The target is a bacterial DUF1579 domain-containing protein.

Target sequence: MITLLFTTSLVQASQTPACNTEQHRAFDFWLGNWQVFKADGSLAGSNRISLAQNGCVLTEQYRTPGGFNGQSLNMFDSNRGLWHQTWVDNSGSLLLLEGNIVDNDMLLSGAITTAEGEVQQQRIRWTPNQDGSIRQHWQAQMADGNWVTLFDGLYKKVADHNKEGN

Starting nanobody binder, numbered sequentially along the chain: QVQLVESGGGLVQPGGSLRLSCAASGFFFRQYSMNWYRQVPGQGLEWVTSISSNGSTKYADSVKGRFTVSRDNPKSTVSLQMNSLKPEDTGVYYCMAEIEAFGDNKHWGQGTQVTVSS

Computed backbone of the complex, before any changes:
């Protein structure tokens, strides 16, 4: 009976606890449809964060009024105990970030190489606020060790008419 | 150290040409749009042209067809070819880098003088 084989396959897929641990859900506060505002209160863009790959991946789709857009894939790599983000965009940029939850915030960092061959650390911290908004703080470390803000912005939820991202 | 260093300015006769260059260092150049501004005597700071990281360009109406912006991402440089120069193009030309994603970070150069005079 082919139906019993499909039931066994569905039971394995539906009953196998892939990607549903506390660590895998640690970034779920970022799920949703967002308007993203700059520090001065002006609109930076819109961002849609969705769950994919049976909960193993968070996808990001970021768009701006000026036509810049980018994407990321985010996952908890259980073999290393770390979160990973790969960011790509329509300017041809690549950013690879890794890290974990620190004090309820997601903190991801990575090294990039400047045109002069110097290694620059960059980091992003996502802070879930009590009112449901999210602060995203993106910084680069200068050669003197000081951190400079590249973006310090606020995510505000769009009205919820769509449940697919939740 | 973040630096933007403009070069290539000078004195030129009307109808002549100059090529400006801006060398960037201390930041990840591919994350930034590059811009040229000019300080024209009596007119304040004026946007001239922009080039996105992927090469898309925009020009002020006053320079379209005469100026061409380009960038070299591996070398972290942006260039401005200025042809058919007019006395009205006289000014200090500044290179400016603006971060493309999420958008709160800018860097400015110190400028290079362009003088168009007979």
């Amino acid at each position: 009976m082919i139906t019993l084989l499909f039931t066994t396959s569905l039971v394995q897929a539906s009953q196998t606890p892939a990607c549903n641990t506390e660590q895998h859900r640690a970034f779920d506060f970022w799920l949703g449809n967002w308007q993203v505002f700059k520090a001065d209160g002006s609109l930076a863009g819109s961002n849609r964060i969705s769950l994919a790959q049976n909960g193993c991946v968070l996808t990001e789709q970021y768009r701006t009024p000026g036509g810049f857009n980018g994407q990321s894939l985010n996952m908890f790599d259980s073999n290393r105990g770390l979160w990973h983000q790969t960011w790509v965009d329509n300017s041809g940029s690549l950013l690879l970030l890794e890290g974990n939850i620190v004090d309820n915030d997601m903190l991801l960092s990575g090294a990039i190489t400047t045109a002069e061959g110097e290694v620059q650390q960059q980091r992003i911290r996502w802070t879930p606020n009590q009112d449901g908004s999210i602060r995203q703080h993106w910084q680069a470390q200068m050669a003197d060790g000081n951190w400079v803000t590249l973006f310090d912005g606020l995510y505000k939820k769009v009205a919820d008419h769509n449940k697919e991202g939740n | 150290q973040v630096q933007l260093v403009e070069s290539g300015g000078g004195l030129v006769q009307p109808g002549g040409s100059l090529r400006l260059s801006c060398a960037a260092s201390g930041f990840f150049f591919r994350q930034y749009s590059m811009n040229w501004y000019r300080q024209v005597p009596g007119q304040g700071l004026e946007w001239v042209t922009s080039i996105s990281s992927n090469g898309s360009t925009k020009y002020a109406d006053s320079v379209k067809g005469r100026f061409t912006v380009s960038r070299d991402n591996p070398k972290s440089t942006v260039s401005l070819q200025m042809n058919s120069l007019k006395p009205e193009d006289t000014g200090v030309y500044y290179c400016m880098a603006e971060i493309e994603a999420f958008g709160d970070n800018k860097h400015w150069g110190q400028g290079t003088q362009v003088t168009v005079s007979s």

Every structure here, and every verdict on whether binding rises, falls or holds, is computed rather than measured.

Problem: The binder's Gly26 grazes the target's Glu116, Gln120 and Met142, Phe28 rests on Ile112, Arg30's backbone hydrogen-bonds to Ser93, and Ala101 sits against Phe68 and Trp138. Would G26K, F28Q, R30M and A101Q together alter binding?

Solution: Yes, predicted binding is far weaker, with no reliable pose. Putting polar glutamines against hydrophobic target residues may be costly, but no single change can be blamed. The starting design remains the incumbent, our best so far.

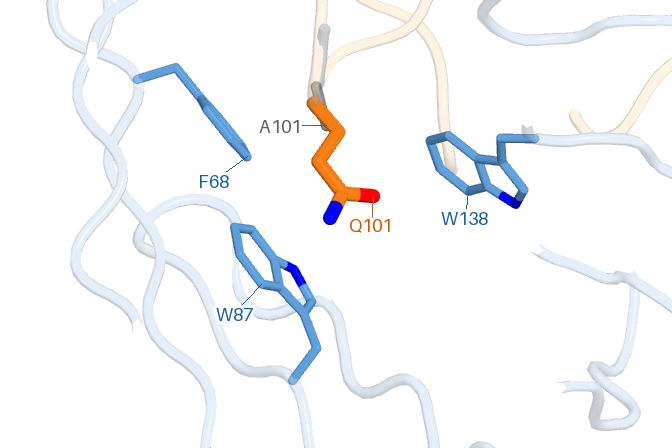
A101Q near the target's Phe68, Trp87 and Trp138, with the old side chain gray, the new one orange and target residues blue. The close-ups each come from a single predicted structure, whose polar contacts are dashed; the text goes by what most predictions agree on, which may be fewer bonds.

Problem: The binder's Gln31 hydrogen-bonds to the target's Gln122 and touches Trp138, while Asn54 bonds to Asn90's backbone and touches Ser91. Ala101 meets Phe68 and Trp138, and Phe102 lies against Val36, Tyr62 and Phe151. What happens with Q31M, N54S, A101M and F102Y?

Solution: Predicted binding goes down, and the pose is uncertain. Lost hydrogen bonds or a new hydroxyl in a greasy site could contribute, though this candidate cannot separate them.

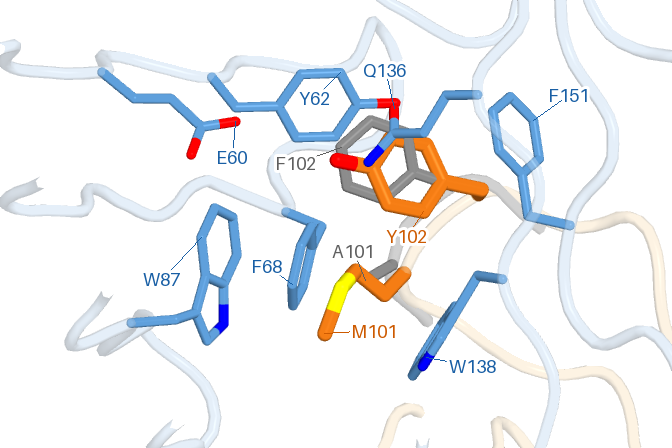
F102Y and A101M among the target's Tyr62, Phe68, Trp87, Trp138 and Phe151.

Problem: The binder's Asp104, in the CDR3 loop, touches the target's Lys38 and Phe151 and pairs backbone to backbone with Leu150. True or false: D104W would favor binding.

Solution: False; it is predicted to hurt badly, leaving no dependable pose. Tryptophan adds bulk and removes a negative charge beside a lysine, and either could matter.

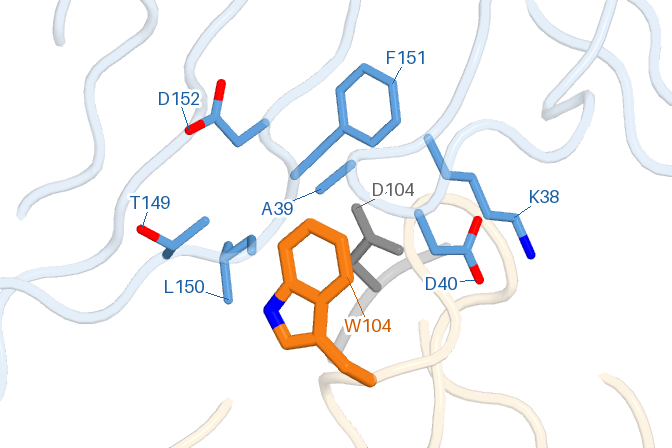
D104W overlaid on the incumbent's pose, near the target's Lys38, Leu150 and Phe151.

Problem: The binder's Asn105 hydrogen-bonds to the backbone of the target's Thr149 and leans on Leu150. Does the binder attach better after N105D?

Solution: No, it is expected to attach far less well, and cannot be placed with confidence. Aspartate has nearly the same shape but lacks the amide's hydrogen-bond donor, which the target's backbone may need.

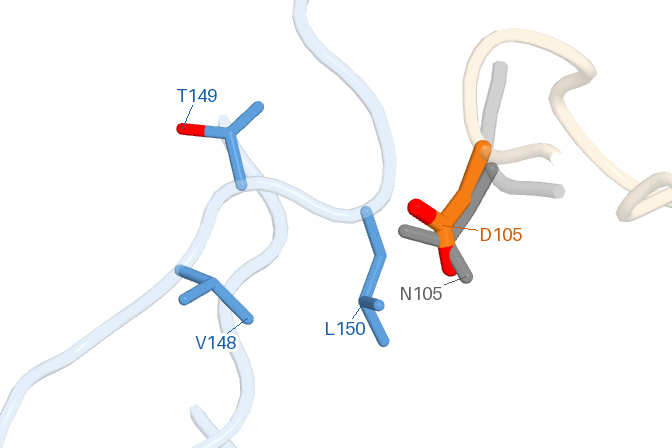
N105D beside the target's Val148, Thr149 and Leu150.

Problem: The binder's Ser53, in CDR2, touches the target's Ser91, and Ala101 meets Phe68 and Trp138. How does S53Y with A101S look?

Solution: Poor; modelled binding deteriorates sharply and no clear pose emerges. Tyrosine may crowd a spot that suits a small residue, or serine may be too polar for its aromatic neighbors.

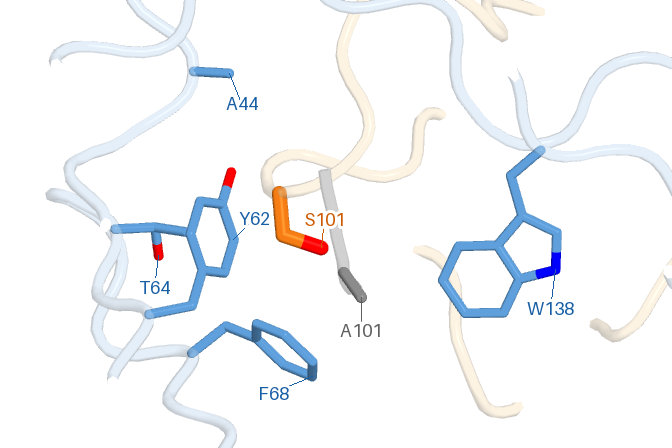
A101S near the target's Tyr62, Phe68 and Trp138.

Problem: The binder's Phe27 brushes the target's Thr114 and Gln120, and Asn54 bonds to Asn90's backbone. Ala101 and Phe102 meet the hydrophobic patch that includes Tyr62, Phe68, Trp138 and Phe151. Would F27N, N54L, A101I and F102Y shift binding?

Solution: Yes, it is predicted to be much weaker, without a trustworthy pose. F102Y has now appeared in two losing candidates, but both also replace Asn54 and Ala101, so the cause stays open.

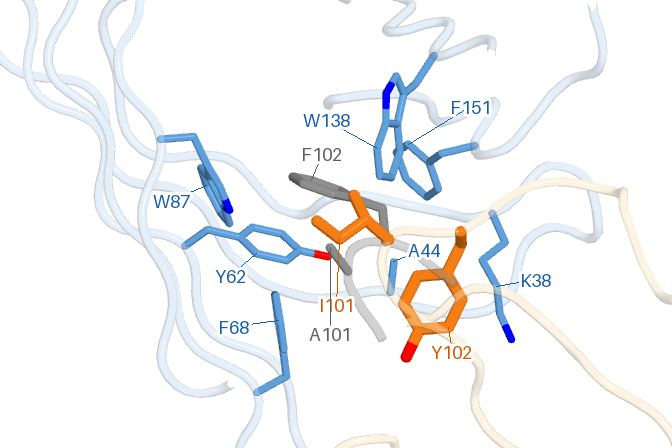
F102Y and A101I near the target's Tyr62, Phe68, Trp138 and Phe151.

Problem: The binder's Phe27 only skims the target's Thr114 and Gln120, while Ser53 touches Ser91. What happens to binding with F27D and S53L?

Solution: It likely drops steeply, and the pose is unresolved. Phe27's slight contacts explain little, though its ring might support the CDR1 loop. Alternatively, the nearby Glu116 of the target may repel aspartate, or leucine may be too large at 53.

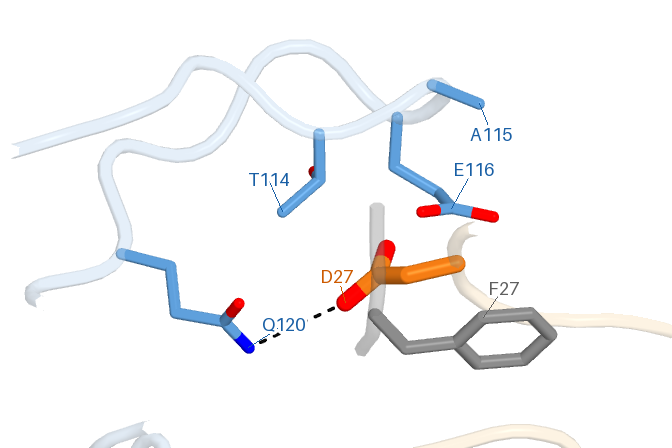
F27D near the target's Thr114, Glu116 and Gln120.

Problem: The binder's Asp104 sits by the target's Lys38 and Phe151, its backbone bonded to Leu150's. True or false: D104P would favor binding.

Solution: False; the prediction is much worse, with no settled pose. Proline removes the charge, stiffens the loop and has no backbone NH to donate, any of which could upset this contact.

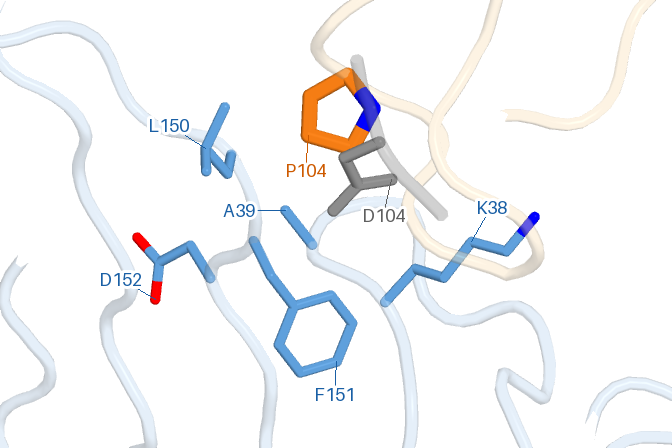
D104P near the target's Lys38, Leu150 and Phe151.

Problem: Leucine is closer in size to the binder's Asp104 and permits the same backbone bond to the target's Leu150, beside Lys38 and Phe151. Does D104L help the binder attach?

Solution: No, computed binding is far poorer and the placement unreliable. All three replacements discard the acid, which suggests that negative charge near Lys38 matters. The starting design is still the incumbent.

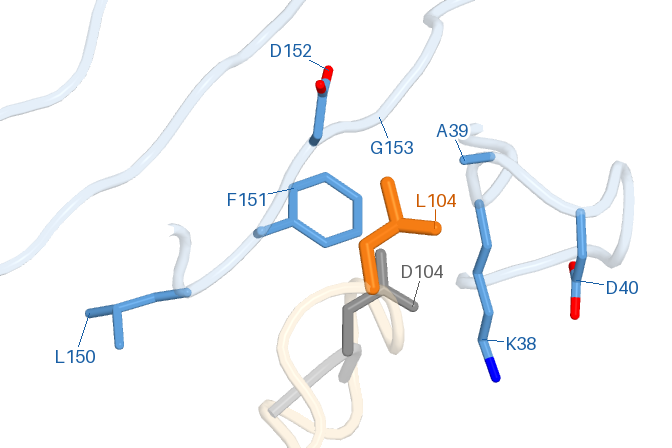
D104L near the target's Lys38, Asp40 and Phe151.

Problem: The binder's Phe28, in CDR1, rests on the target's Ile112. How does F28V look for binding?

Solution: Promising: predicted binding improves, and this candidate becomes the incumbent. Val28 keeps the hydrophobic contact with Ile112, so a ring seems unnecessary for it. The contacts do not explain the gain itself.

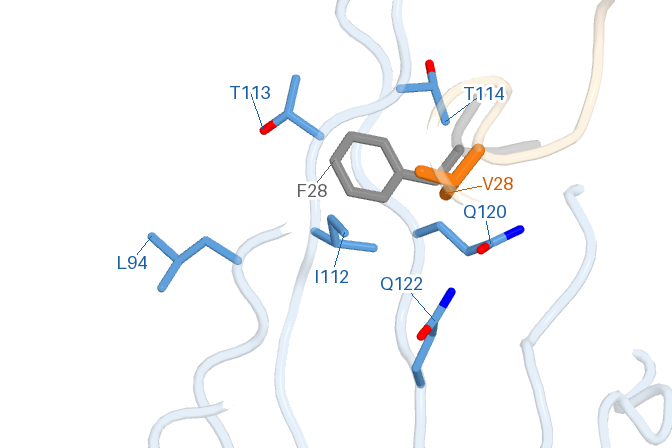
F28V near the target's Leu94, Ile112 and Thr114.

Problem: The binder's Phe102 nestles against the target's Val36, Tyr62 and Phe151, and its backbone hydrogen-bonds to Tyr62. Would F102L make a difference?

Solution: Yes, binding is predicted to weaken greatly, with no credible pose. Leucine is also hydrophobic, so greasiness alone appears insufficient. Its particular shape may fit poorly here.

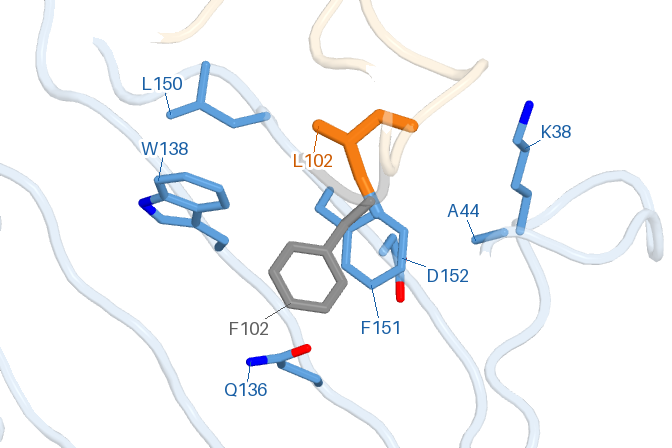
F102L near the target's Trp138, Leu150 and Phe151.

Problem: The binder's Ala101 touches the target's Phe68 and Trp138, while Gly103 makes only glancing contact with Lys38, Leu150 and Phe151. What happens with A101M and G103Q?

Solution: Predicted binding goes up, and both changes join the incumbent. Met101 reaches Tyr62 and Trp87 as well as Phe68 and Trp138, and its backbone bonds to Tyr62. Gln103's backbone bonds to Lys38, and Phe102 now touches Ala44.

Flexible, nonpolar methionine plausibly fills this aromatic cluster better than alanine, though the credit cannot be divided. A101M also appeared in the second candidate, where its companions may have masked a benefit.

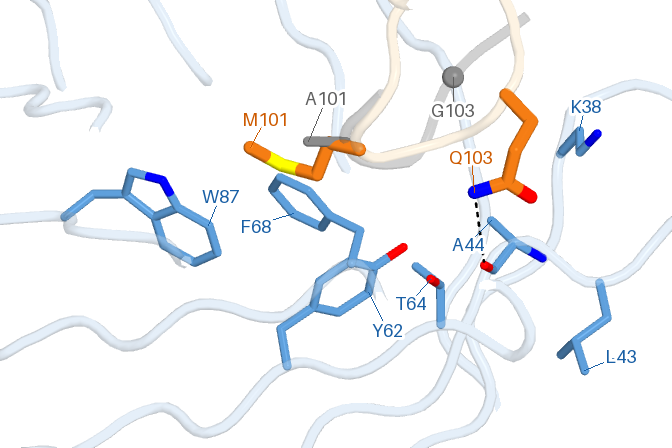
A101M and G103Q near the target's Lys38, Tyr62, Phe68 and Trp87.

Problem: In the incumbent, Val28 touches the target's Ile112, Ser53 hydrogen-bonds to Ser91, Ile99 lies on Trp138 and Leu150, and Asp104 meets Lys38. True or false: V28Y, S53T, I99L and D104E together would favor binding.

Solution: True, by prediction, and all four carry forward. Tyr28 spreads across Ser93, Leu95 and Ile112 and hydrogen-bonds to Leu94's backbone. Thr53 rests against Ser91, and Leu99 keeps isoleucine's partners. Glu104 retains the charge by Lys38, touches Phe151 and bonds to Ala39's backbone.

Elsewhere, the binder's Gly26 gains backbone bonds to Glu116 and Gln120, and Arg30 bonds to Ser91's backbone. Gln31 loses its bond to Gln122, and Asn54 lets go of Asn90 and Ser91. Tyrosine's hydroxyl and glutamate's longer reach may both help, but neither is tested alone.

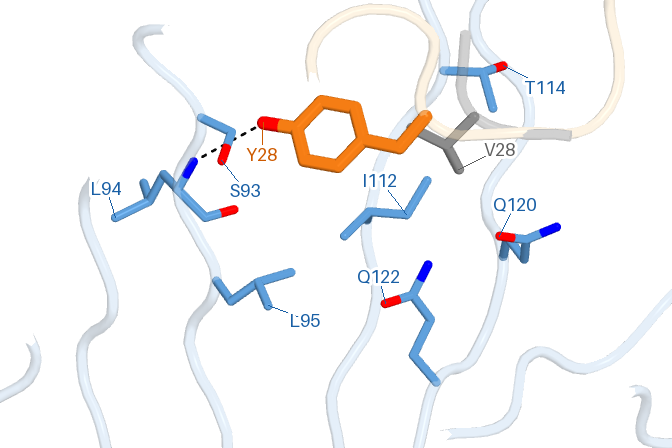
V28Y near the target's Ser93, Leu94, Leu95 and Ile112.

Problem: The binder's Gly26 bonds to the target's Glu116 and Gln120, and Tyr28 covers Ser93, Leu95 and Ile112 while bonding to Leu94. Arg30 lies along Ser91 to Ser93, bonded to Ser91, and Glu100 touches Phe68. Does the binder attach better after G26T, Y28M, R30L and E100W?

Solution: No, it is predicted to attach far less well, and its pose becomes uncertain. Methionine and leucine cannot supply the side-chain hydrogen bonds of Tyr28 and Arg30, a possible cause, though threonine or tryptophan could also interfere. The incumbent stays.

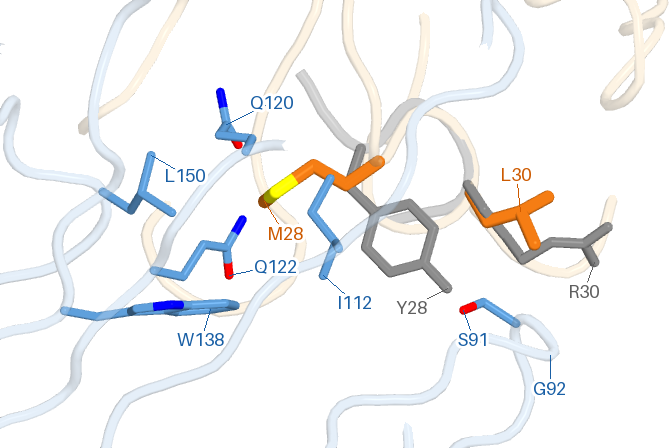
Y28M and R30L overlaid on the incumbent's pose, near the target's Ser91, Gly92 and Ile112.

Problem: The binder's Phe102 now contacts the target's Val36, Tyr62, Trp138 and Phe151. How does F102V look?

Solution: Unremarkable, with predicted binding about the same, so the incumbent keeps Phe102. Val102 retains only Phe151, Met101 loses its packing against Tyr62, and Gln103 settles against Ala44. The contacts do not explain why valine is tolerated when leucine was not, although leucine was tried before the neighboring residues changed.

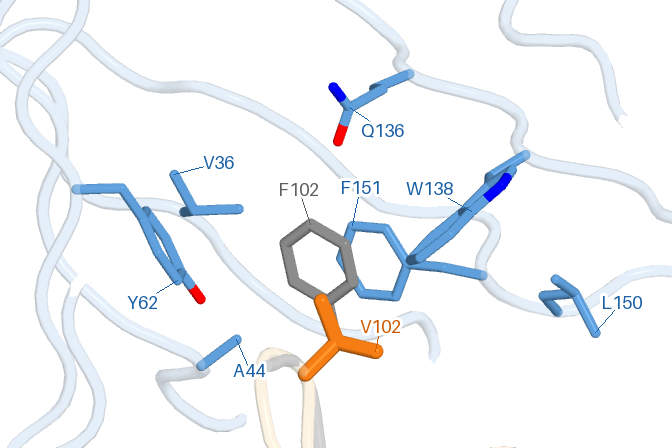
F102V near the target's Val36, Tyr62, Trp138 and Phe151.

The best design is the thirteenth candidate, which differs from the start by F28Y, S53T, I99L, A101M, G103Q and D104E. It has a confidently modelled interface and is predicted to bind far better.

Final sequence: QVQLVESGGGLVQPGGSLRLSCAASGFYFRQYSMNWYRQVPGQGLEWVTSISTNGSTKYADSVKGRFTVSRDNPKSTVSLQMNSLKPEDTGVYYCMAELEMFQENKHWGQGTQVTVSS

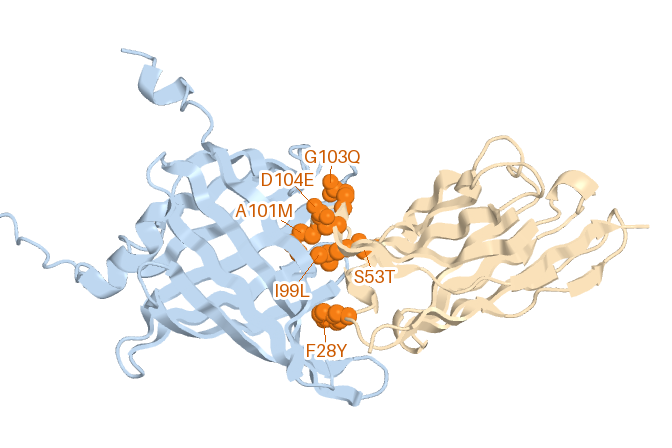
The final complex, with the target pale blue, the binder pale orange and side chains that differ from the start as orange spheres.

The predictions favor a hydrophobic CDR3 against this target's aromatic strands: Leu99 on Trp138 and Leu150, Met101 among Tyr62, Phe68, Trp87 and Trp138, and phenylalanine or valine at 102 against Phe151. Polar residues follow, with Gln103 bonded to Ala44's backbone, an acid at 104 beside Lys38, and asparagine at 105 for Thr149's backbone.

In CDR1, the favored design keeps Gly26 by the target's Glu116 and Gln120, covers Ile112 with Tyr28, and uses Arg30 and Gln31 for hydrogen bonds to Ser91 and Ser93. In CDR2, a small serine or threonine at 53 appears to suit Ser91.

The predictions most clearly disfavor tryptophan, proline or leucine at binder position 104, aspartate at 105 and, in the setting tested, leucine at 102. Polar residues at 101, tyrosine at 102, bulk at 53 and replacements for Gly26, Phe27 or Arg30 lose only in combination, so those warnings are more tentative.